Ferrous iron transport protein A (FeoA), here from Bacillota, is a small protein associated with bacterial iron uptake.

Target sequence: MTLDQAQRGQVLQIRDIKEQRMRVQALRFGLTPGCTIQCVETLPAGPVIVRRNRQELALGRGLARLVVVEPAAAEDSGRS

Starting nanobody sequence: QVQLVESGGGSVQAGGSLRLSCAASGSTLSSYTVGWFRQAPGKEREGVAALIGDGDSTYYANSVKGRFTVSLDNAKNTVYLQMNSLKPEDTALYYCAAVDGGIASISNTGFYDYWGQGTQVTVSA

Co-folded model of the target and the binder:
Amino acid sequence: MTLDQAQRGQVLQIRDIKEQRMRVQALRFGLTPGCTIQCVETLPAGPVIVRRNRQELALGRGLARLVVVEPAAAEDSGRS
Amino acid sequence: QVQLVESGGGSVQAGGSLRLSCAASGSTLSSYTVGWFRQAPGKEREGVAALIGDGDSTYYANSVKGRFTVSLDNAKNTVYLQMNSLKPEDTALYYCAAVDGGIASISNTGFYDYWGQGTQVTVSA
């Protein structure tokens, strides 16, 4: 799935960023394949808000559509 | 190389409005994320609002949502922060900051490459 399809509260691992230009931009913010992020909010008319290392980042929709993610186990594992 | 200059700060009474400007030279802001930050005396700098460059997406801190609006005038290469219903707690030195790309951080100022000098906003009770 791509990050723009994420749901609030999901813990996700980045698998790939589809364009090299966007990969370089994301690297500056510490977003690389293998990173775990939490989807904080998805705003219908706005960015995807993610949390990484206690920092919130807003990703524009153009970038979020290019970030391939998969579900990751939460650190605390509290599924229910 | 981008240079940012803020303007539009000043003193107003509570309930008033101000519009801050962040004029850029050296590159167009249309591909940049522009964030507005503020720092009150004795406090850490905090993010206020951001305009994300590649999608016209905007983000606002909860404390200003509904009162502040960020916009871009491409012809003037200027980002505006319209501040309405101002409160004394909005008093701060306001900065604009820019980074190329579609990512904003409102909690970590270290992600922005270019900063303005700041413009003071003072809101009297």
């Amino acid at each position: 799935m791509t990050l723009d399809q994420a749901q609030r509260g999901q813990v996700l691992q980045i698998r790939d960023i589809k364009e090299q230009r966007m990969r370089v931009q994301a690297l500056r913010f510490g977003l690389t394949p293998g990173c775990t992020i939490q989807c904080v909010e998805t705003l219908p008319a706005g960015p995807v808000i993610v949390r990484r290392n206690r920092q919130e980042l807003a990703l524009g929709r153009g970038l979020a559509r290019l970030v391939v993610v998969e579900p990751a186990a939460a650190e605390d594992s509290g599924r229910s | 190389q981008v240079q940012l200059v803020e303007s539009g700060g000043g003193s107003v009474q509570a309930g008033g409005s101000l519009r801050l400007s962040c004029a850029a030279s050296g590159s167009t802001l249309s591909s940049y994320t522009v964030g507005w930050f503020r720092q009150a005396p004795g406090k850490e700098r905090e993010g206020v609002a951001a305009l994300i460059g590649d999608g016209d997406s905007t983000y606002y801190a909860n404390s200003v949502k509904g009162r502040f609006t960020v916009s871009l005038d491409n012809a003037k290469n200027t980002v505006y922060l319209q501040m309405n219903s101002l409160k004394p707690e909005d008093t701060a030195l306001y900065y604009c900051a820019a980074v190329d790309g579609g990512i904003a951080s409102i909690s970590n100022t270290g992600f922005y490459d270019y900063w303005g000098q700041g413009t003071q906003v003072t809101v009297s009770a």

The site on the target spanned helical residues including Gln25, Arg28, Phe29 and Leu63, a strand running from Gln55 to Leu59, and the neighboring Pro47, Ile49 and Gly60. Residues were numbered sequentially along each chain, not by an antibody scheme. All structures and changes in binding were computed, not measured. Each mutant of the binder was compared with the template, the best design up to that point.

## Mutant 1: positions 101 and 113

As a result of mutating glycine 101 to alanine and aspartate 113 to asparagine, both in CDR3, predicted affinity was essentially neither gained nor lost. Ala101 packed against target Gln25 and Phe29, where glycine had only grazed Gln25, while the salt bridge from position 113 to target Arg28 became a hydrogen bond. A gain and a loss may have cancelled. The template was kept.

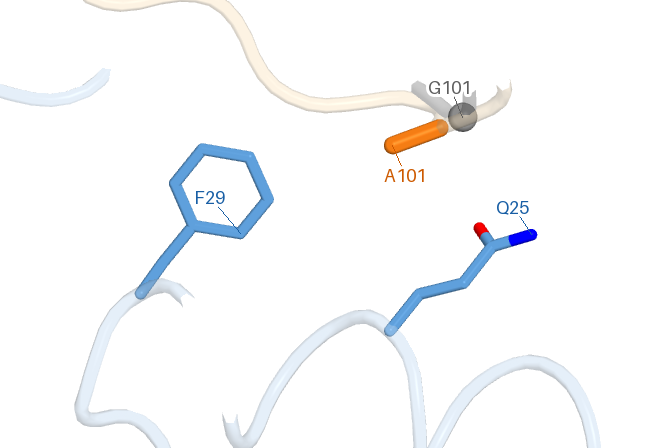
Glycine 101 to alanine beside target Gln25 and Phe29, with the old side chain in gray, the new in orange and target residues in blue. In every panel, a dashed line is a polar contact in that particular model; the description keeps to bonds found in a majority of the models.

## Mutant 2: positions 102 and 111

With glycine 102 changed to alanine and phenylalanine 111 to valine, predicted binding went up. Ala102 kept the backbone hydrogen bond to target Gly60 and added one to Gln25. Val111 gave up contact with target Gln55 but stayed against Phe29, and its backbone bonded to Arg28. Alanine may have steadied CDR3, or valine let it sit closer. This mutant became the template.

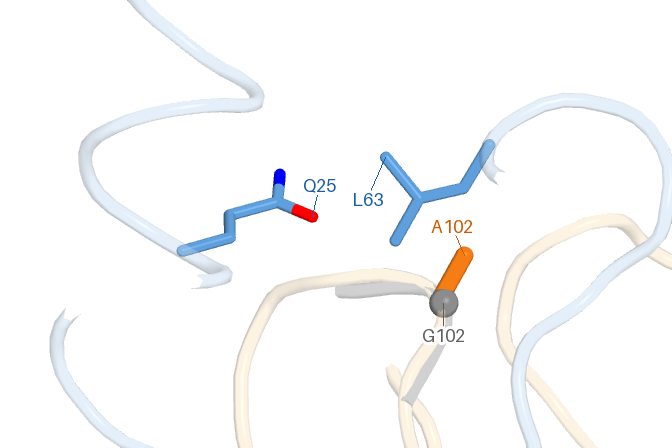
Glycine 102 to alanine, with target Gln25 and Leu63.

## Mutant 3: positions 57 and 59

When we introduced serine 57 to valine and tyrosine 59 to tryptophan in CDR2, we saw looser predicted binding. Valine rested on target Pro47 as serine had. Tyrosine had packed against target Ile49 and Ala58, whereas tryptophan only brushed Ile49, suggesting that the larger ring fitted poorly.

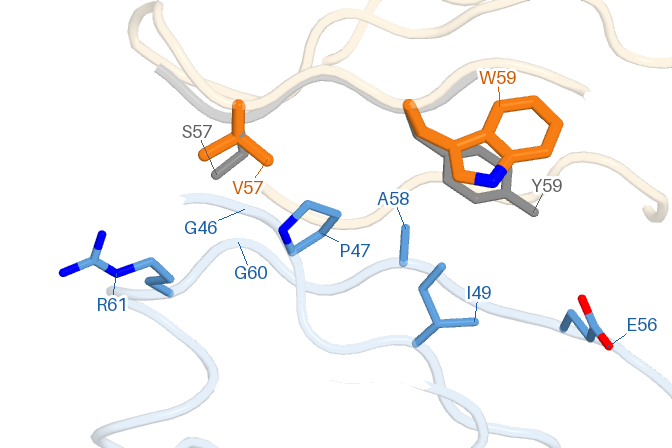
Serine 57 to valine and tyrosine 59 to tryptophan, near target Pro47, Ile49 and Ala58.

## Mutant 4: positions 52 and 59

Modeling suggested that, upon mutating isoleucine 52 to proline and tyrosine 59 to lysine, the binder lost much of its affinity. The original residues had together covered target Pro47, Ile49 and Ala58. The mutant could not be placed reliably, so a distorted CDR2 backbone or the loss of nonpolar packing remained only possible causes.

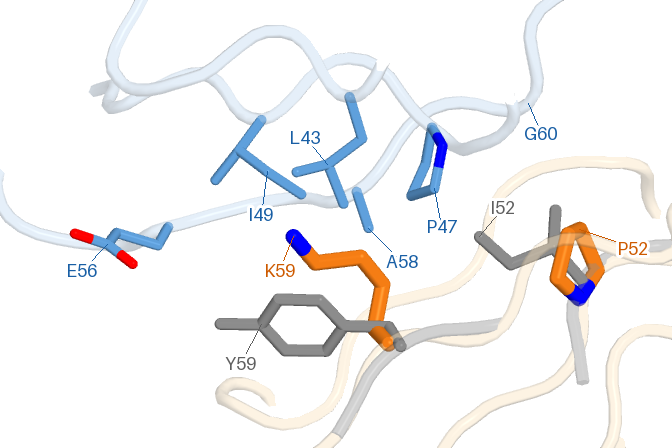
Isoleucine 52 to proline and tyrosine 59 to lysine, laid onto the earlier pose near target Pro47, Ile49 and Ala58.

## Mutant 5: positions 105 and 111

When serine 105 to threonine and valine 111 to isoleucine were introduced into the template, predicted binding declined. Position 105 left target Phe29 to touch Leu57 and bond to the backbone of Glu56. Ile111 still met Phe29 but lacked the backbone bond to target Arg28. The added methyl groups may have displaced CDR3.

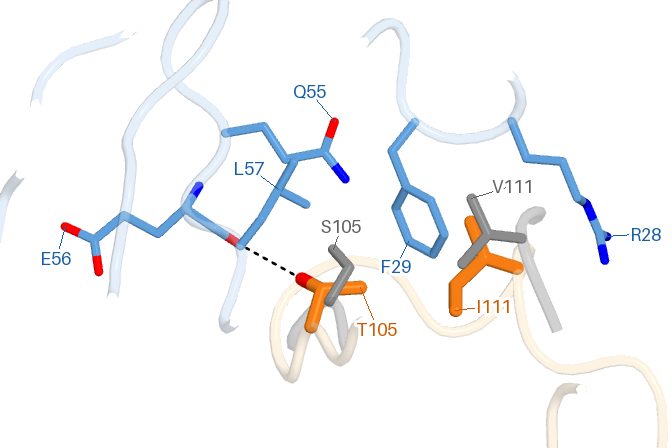
Serine 105 to threonine and valine 111 to isoleucine, with target Arg28, Phe29, Glu56 and Leu57.

## Mutant 6: positions 56 and 57

As a result of mutating aspartate 56 to glycine and serine 57 to aspartate, predicted affinity was gained. Position 56 made no lasting contact in either form. Asp57 kept serine's contact with target Pro47, reached Gly46 and hydrogen-bonded to the backbone of Arg61. These contacts, or the freedom glycine gives a turn, could have helped. Both mutations entered the template.

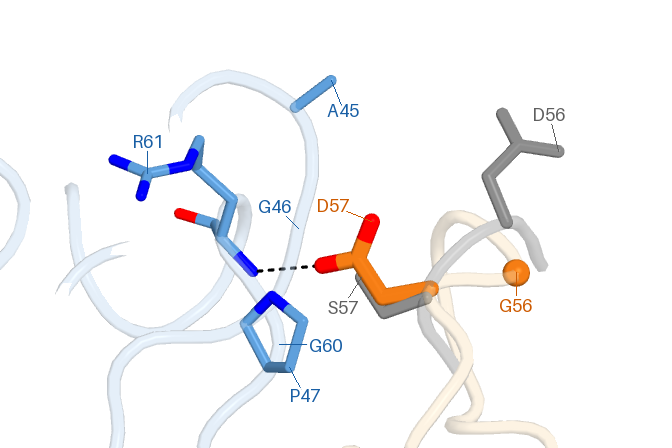
Aspartate 56 to glycine and serine 57 to aspartate, near target Gly46, Pro47 and Arg61.

## Mutant 7: positions 57 and 103

With aspartate 57 changed to tryptophan and isoleucine 103 to leucine, predicted binding went down sharply. No dependable pose emerged. Ile103 had filled a hydrophobic patch formed by target Ala26, Phe29, Leu59 and Leu63. Leucine's different branching may have suited it poorly, or tryptophan may have crowded target Gly46 and Pro47, where aspartate had lain.

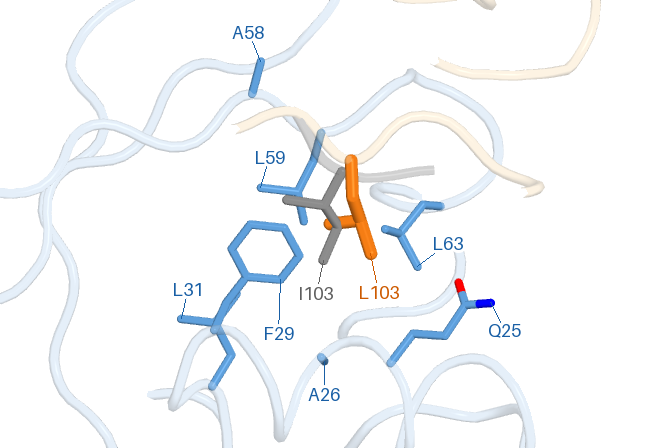
Isoleucine 103 to leucine, among target Ala26, Phe29, Leu59 and Leu63.

## Mutant 8: positions 57 and 100

When we introduced aspartate 57 to glycine and aspartate 100 to arginine, we saw tighter predicted binding. Gly57 gave up aspartate's contacts and only skimmed target Pro47, while position 100 remained marginal to Gln25. Elsewhere, binder Val99 gained packing on target Arg28, and Ala102 regained a lapsed bond to Gln25 while leaving Leu63. The mutated residues' own contacts did not explain the gain, though the loops may have settled differently. This became the template.

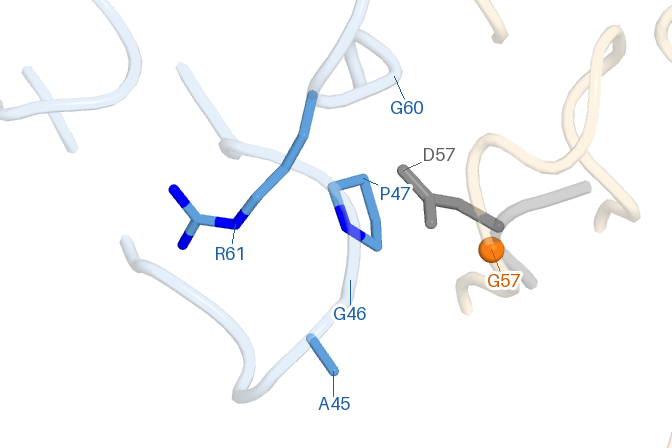
Aspartate 57 to glycine, near target Gly46, Pro47 and Arg61.

## Mutant 9: positions 59 and 105

Modeling suggested that, upon mutating tyrosine 59 to phenylalanine and serine 105 to leucine, the binder lost considerable affinity. Phe59 kept target Ile49 but lost Ala58 and the hydrogen bond that tyrosine now made to Glu56. Leu105 packed on target Phe29, Gln55 and Leu57, where serine had made only light contact. Binder Ile106 gained contacts, but Ile52, Val99 and Ile103 each lost some, as though the added bulk had shifted the interface.

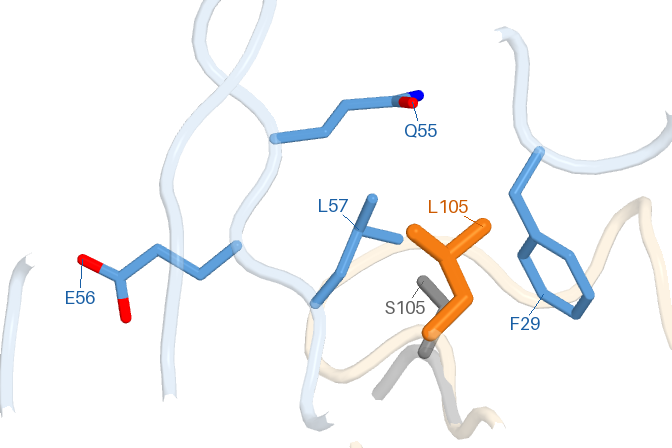
Serine 105 to leucine, with target Phe29, Gln55 and Leu57.

## Mutant 10: positions 59 and 111

When tyrosine 59 to aspartate and valine 111 to alanine were introduced into the template, predicted binding declined steeply. Asp59 kept only target Ala58, losing Ile49 and the bond to Glu56, whose negative charge may have repelled it. Ala111 still touched target Phe29. Binder Val99 left target Arg28, and binder Arg100 came near the like-charged target Arg21.

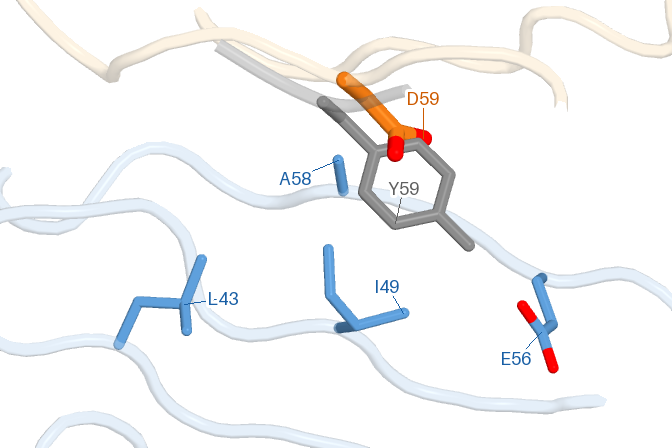
Tyrosine 59 to aspartate, with target Ile49, Glu56 and Ala58.

## Mutant 11: positions 99 and 111

As a result of mutating valine 99 to threonine and valine 111 to phenylalanine, predicted affinity was lost. Thr99 replaced packing on target Arg28 with a hydrogen bond. Phe111 kept target Phe29 and added a backbone bond to Arg28. The new bonds left the decline unexplained, although nonpolar contact with arginine's long side chain may have been worth more.

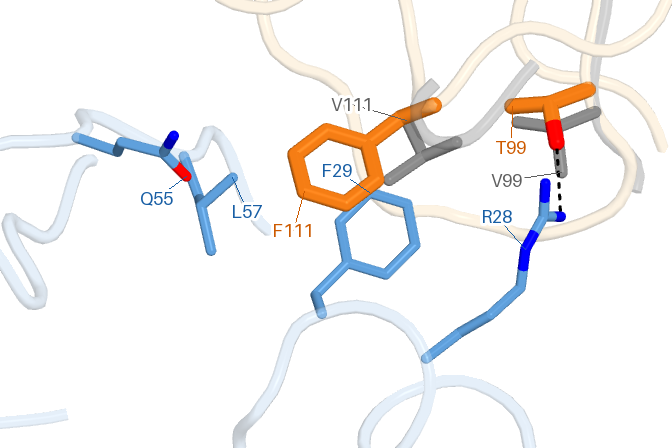
Valine 99 to threonine and valine 111 to phenylalanine, with target Arg28 and Phe29.

## Mutant 12: positions 56 and 59

With glycine 56 changed to leucine and tyrosine 59 to aspartate, predicted binding went down markedly. No trustworthy pose was found. Gly56 had lain lightly against target Gly46, Pro47, Gly60 and Arg61, perhaps leaving little room for leucine. However, Asp59 had already accompanied a large loss in mutant 10.

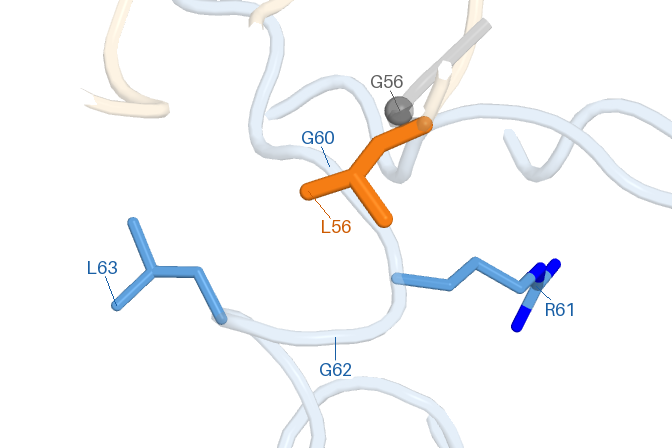
Glycine 56 to leucine, laid onto the earlier pose near target Gly60 and Arg61.

## Mutant 13: positions 103 and 107

When we introduced isoleucine 103 to phenylalanine and serine 107 to glutamine, we saw much looser predicted binding. Phe103 touched the same target residues as isoleucine, and Gln107 turned faint contacts into packing on target Gln55 and a bond to the Glu56 backbone. Yet binder Ile52, Val99 and Ala102 lost contacts with target Ala58, Arg28 and Gln25, respectively. The larger side chains may have propped the surfaces apart.

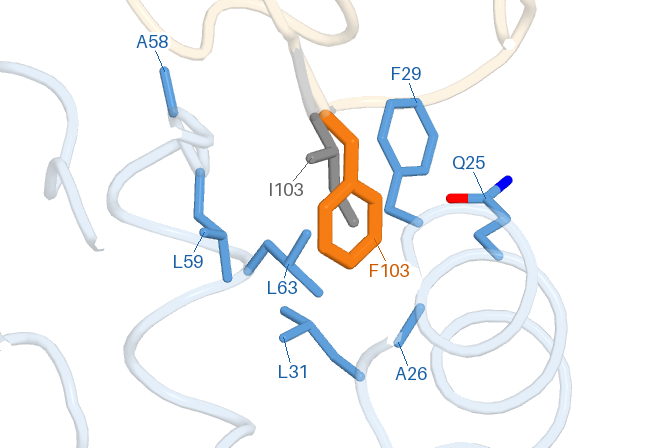
Isoleucine 103 to phenylalanine, among target Ala26, Phe29, Leu59 and Leu63.

## Mutant 14: positions 105 and 113

Modeling suggested that, upon mutating serine 105 to glycine and aspartate 113 to serine, the binder lost a great deal of affinity. Gly105 retained only a faint contact with target Glu56. Ser113 lost the salt bridge to target Arg28 and, unlike asparagine in mutant 1, offered no replacement. Binder Ile106 gained packing, but Tyr59 lost target Glu56 and Ala58. Both the missing charge pair and a more flexible CDR3 were plausible causes.

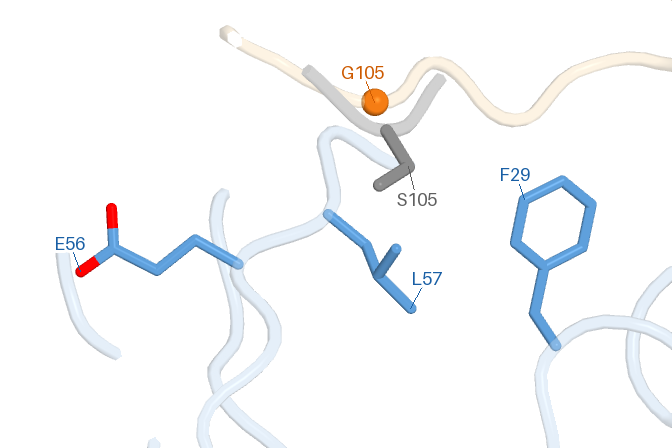
Serine 105 to glycine, with target Phe29, Glu56 and Leu57.

## Mutant 15: positions 56 and 59

When glycine 56 to histidine and tyrosine 59 to phenylalanine were introduced into the template, predicted binding declined. His56 lost glycine's light contacts, although binder Asp54 reached target Gly60. Phe59 preserved packing on target Ile49 and Ala58 but could not bond to Glu56. This suggested a role for the tyrosine hydroxyl, though histidine may have shared the cost.

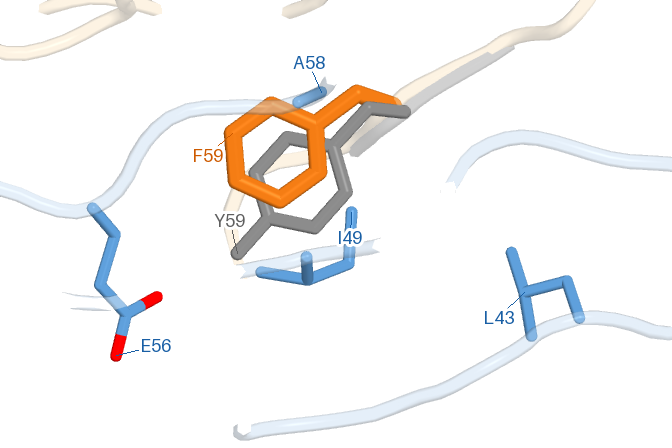
Tyrosine 59 to phenylalanine, with target Ile49, Glu56 and Ala58.

## Mutant 16: positions 59 and 105

As a result of mutating tyrosine 59 to arginine and serine 105 to aspartate, much predicted affinity was lost. Arg59 kept target Ile49 and Ala58 and formed a salt bridge with Glu56. Asp105 pressed on target Phe29 and Leu57, and binder Val99 left target Arg28. Burying a charge against nonpolar residues, or losing the rigid ring, may have outweighed the new bridge.

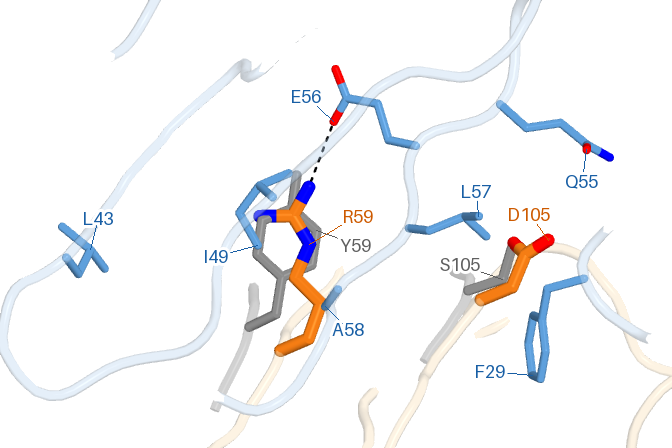
Tyrosine 59 to arginine and serine 105 to aspartate, with target Phe29, Ile49, Glu56 and Leu57.

## The resulting design

Mutant 8 was the best overall, with far stronger predicted binding than the start and a moderately confident interface. It carried Gly56, Gly57, Arg100, Ala102 and Val111.

Final sequence: QVQLVESGGGSVQAGGSLRLSCAASGSTLSSYTVGWFRQAPGKEREGVAALIGDGGGTYYANSVKGRFTVSLDNAKNTVYLQMNSLKPEDTALYYCAAVRGAIASISNTGVYDYWGQGTQVTVSA

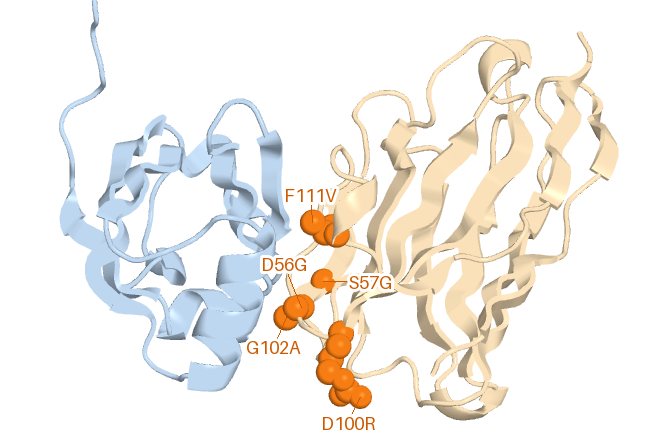
The final complex, with the target in pale blue, the binder in pale orange and side chains differing from the start as orange spheres.

Because mutations came in pairs, individual contributions remained inferences. The predictions favored a CDR3 with Ile103 on the hydrophobic patch around target Phe29, Leu59 and Leu63, flanked by backbone bonds from Ala102 to target Gln25 and Gly60 and from Ala104 to target Ala58. Compact Val111 suited target Phe29, while nonpolar Val99 and acidic Asp113 engaged target Arg28. In CDR2, they favored Ile52 against target Pro47 and Ala58, glycines at 56 and 57, and Tyr59, whose ring covered target Ile49 and Ala58 while it hydrogen-bonded to Glu56.

The predictions disfavored replacing binder Tyr59, Ile103 or the small, polar Ser105, placing bulky residues at 56 or 57, and leaving target Arg28 without a polar partner. Extra contacts at one position often came with losses at others, so the modelled target was best served by modest side chains that let both loops sit against it together.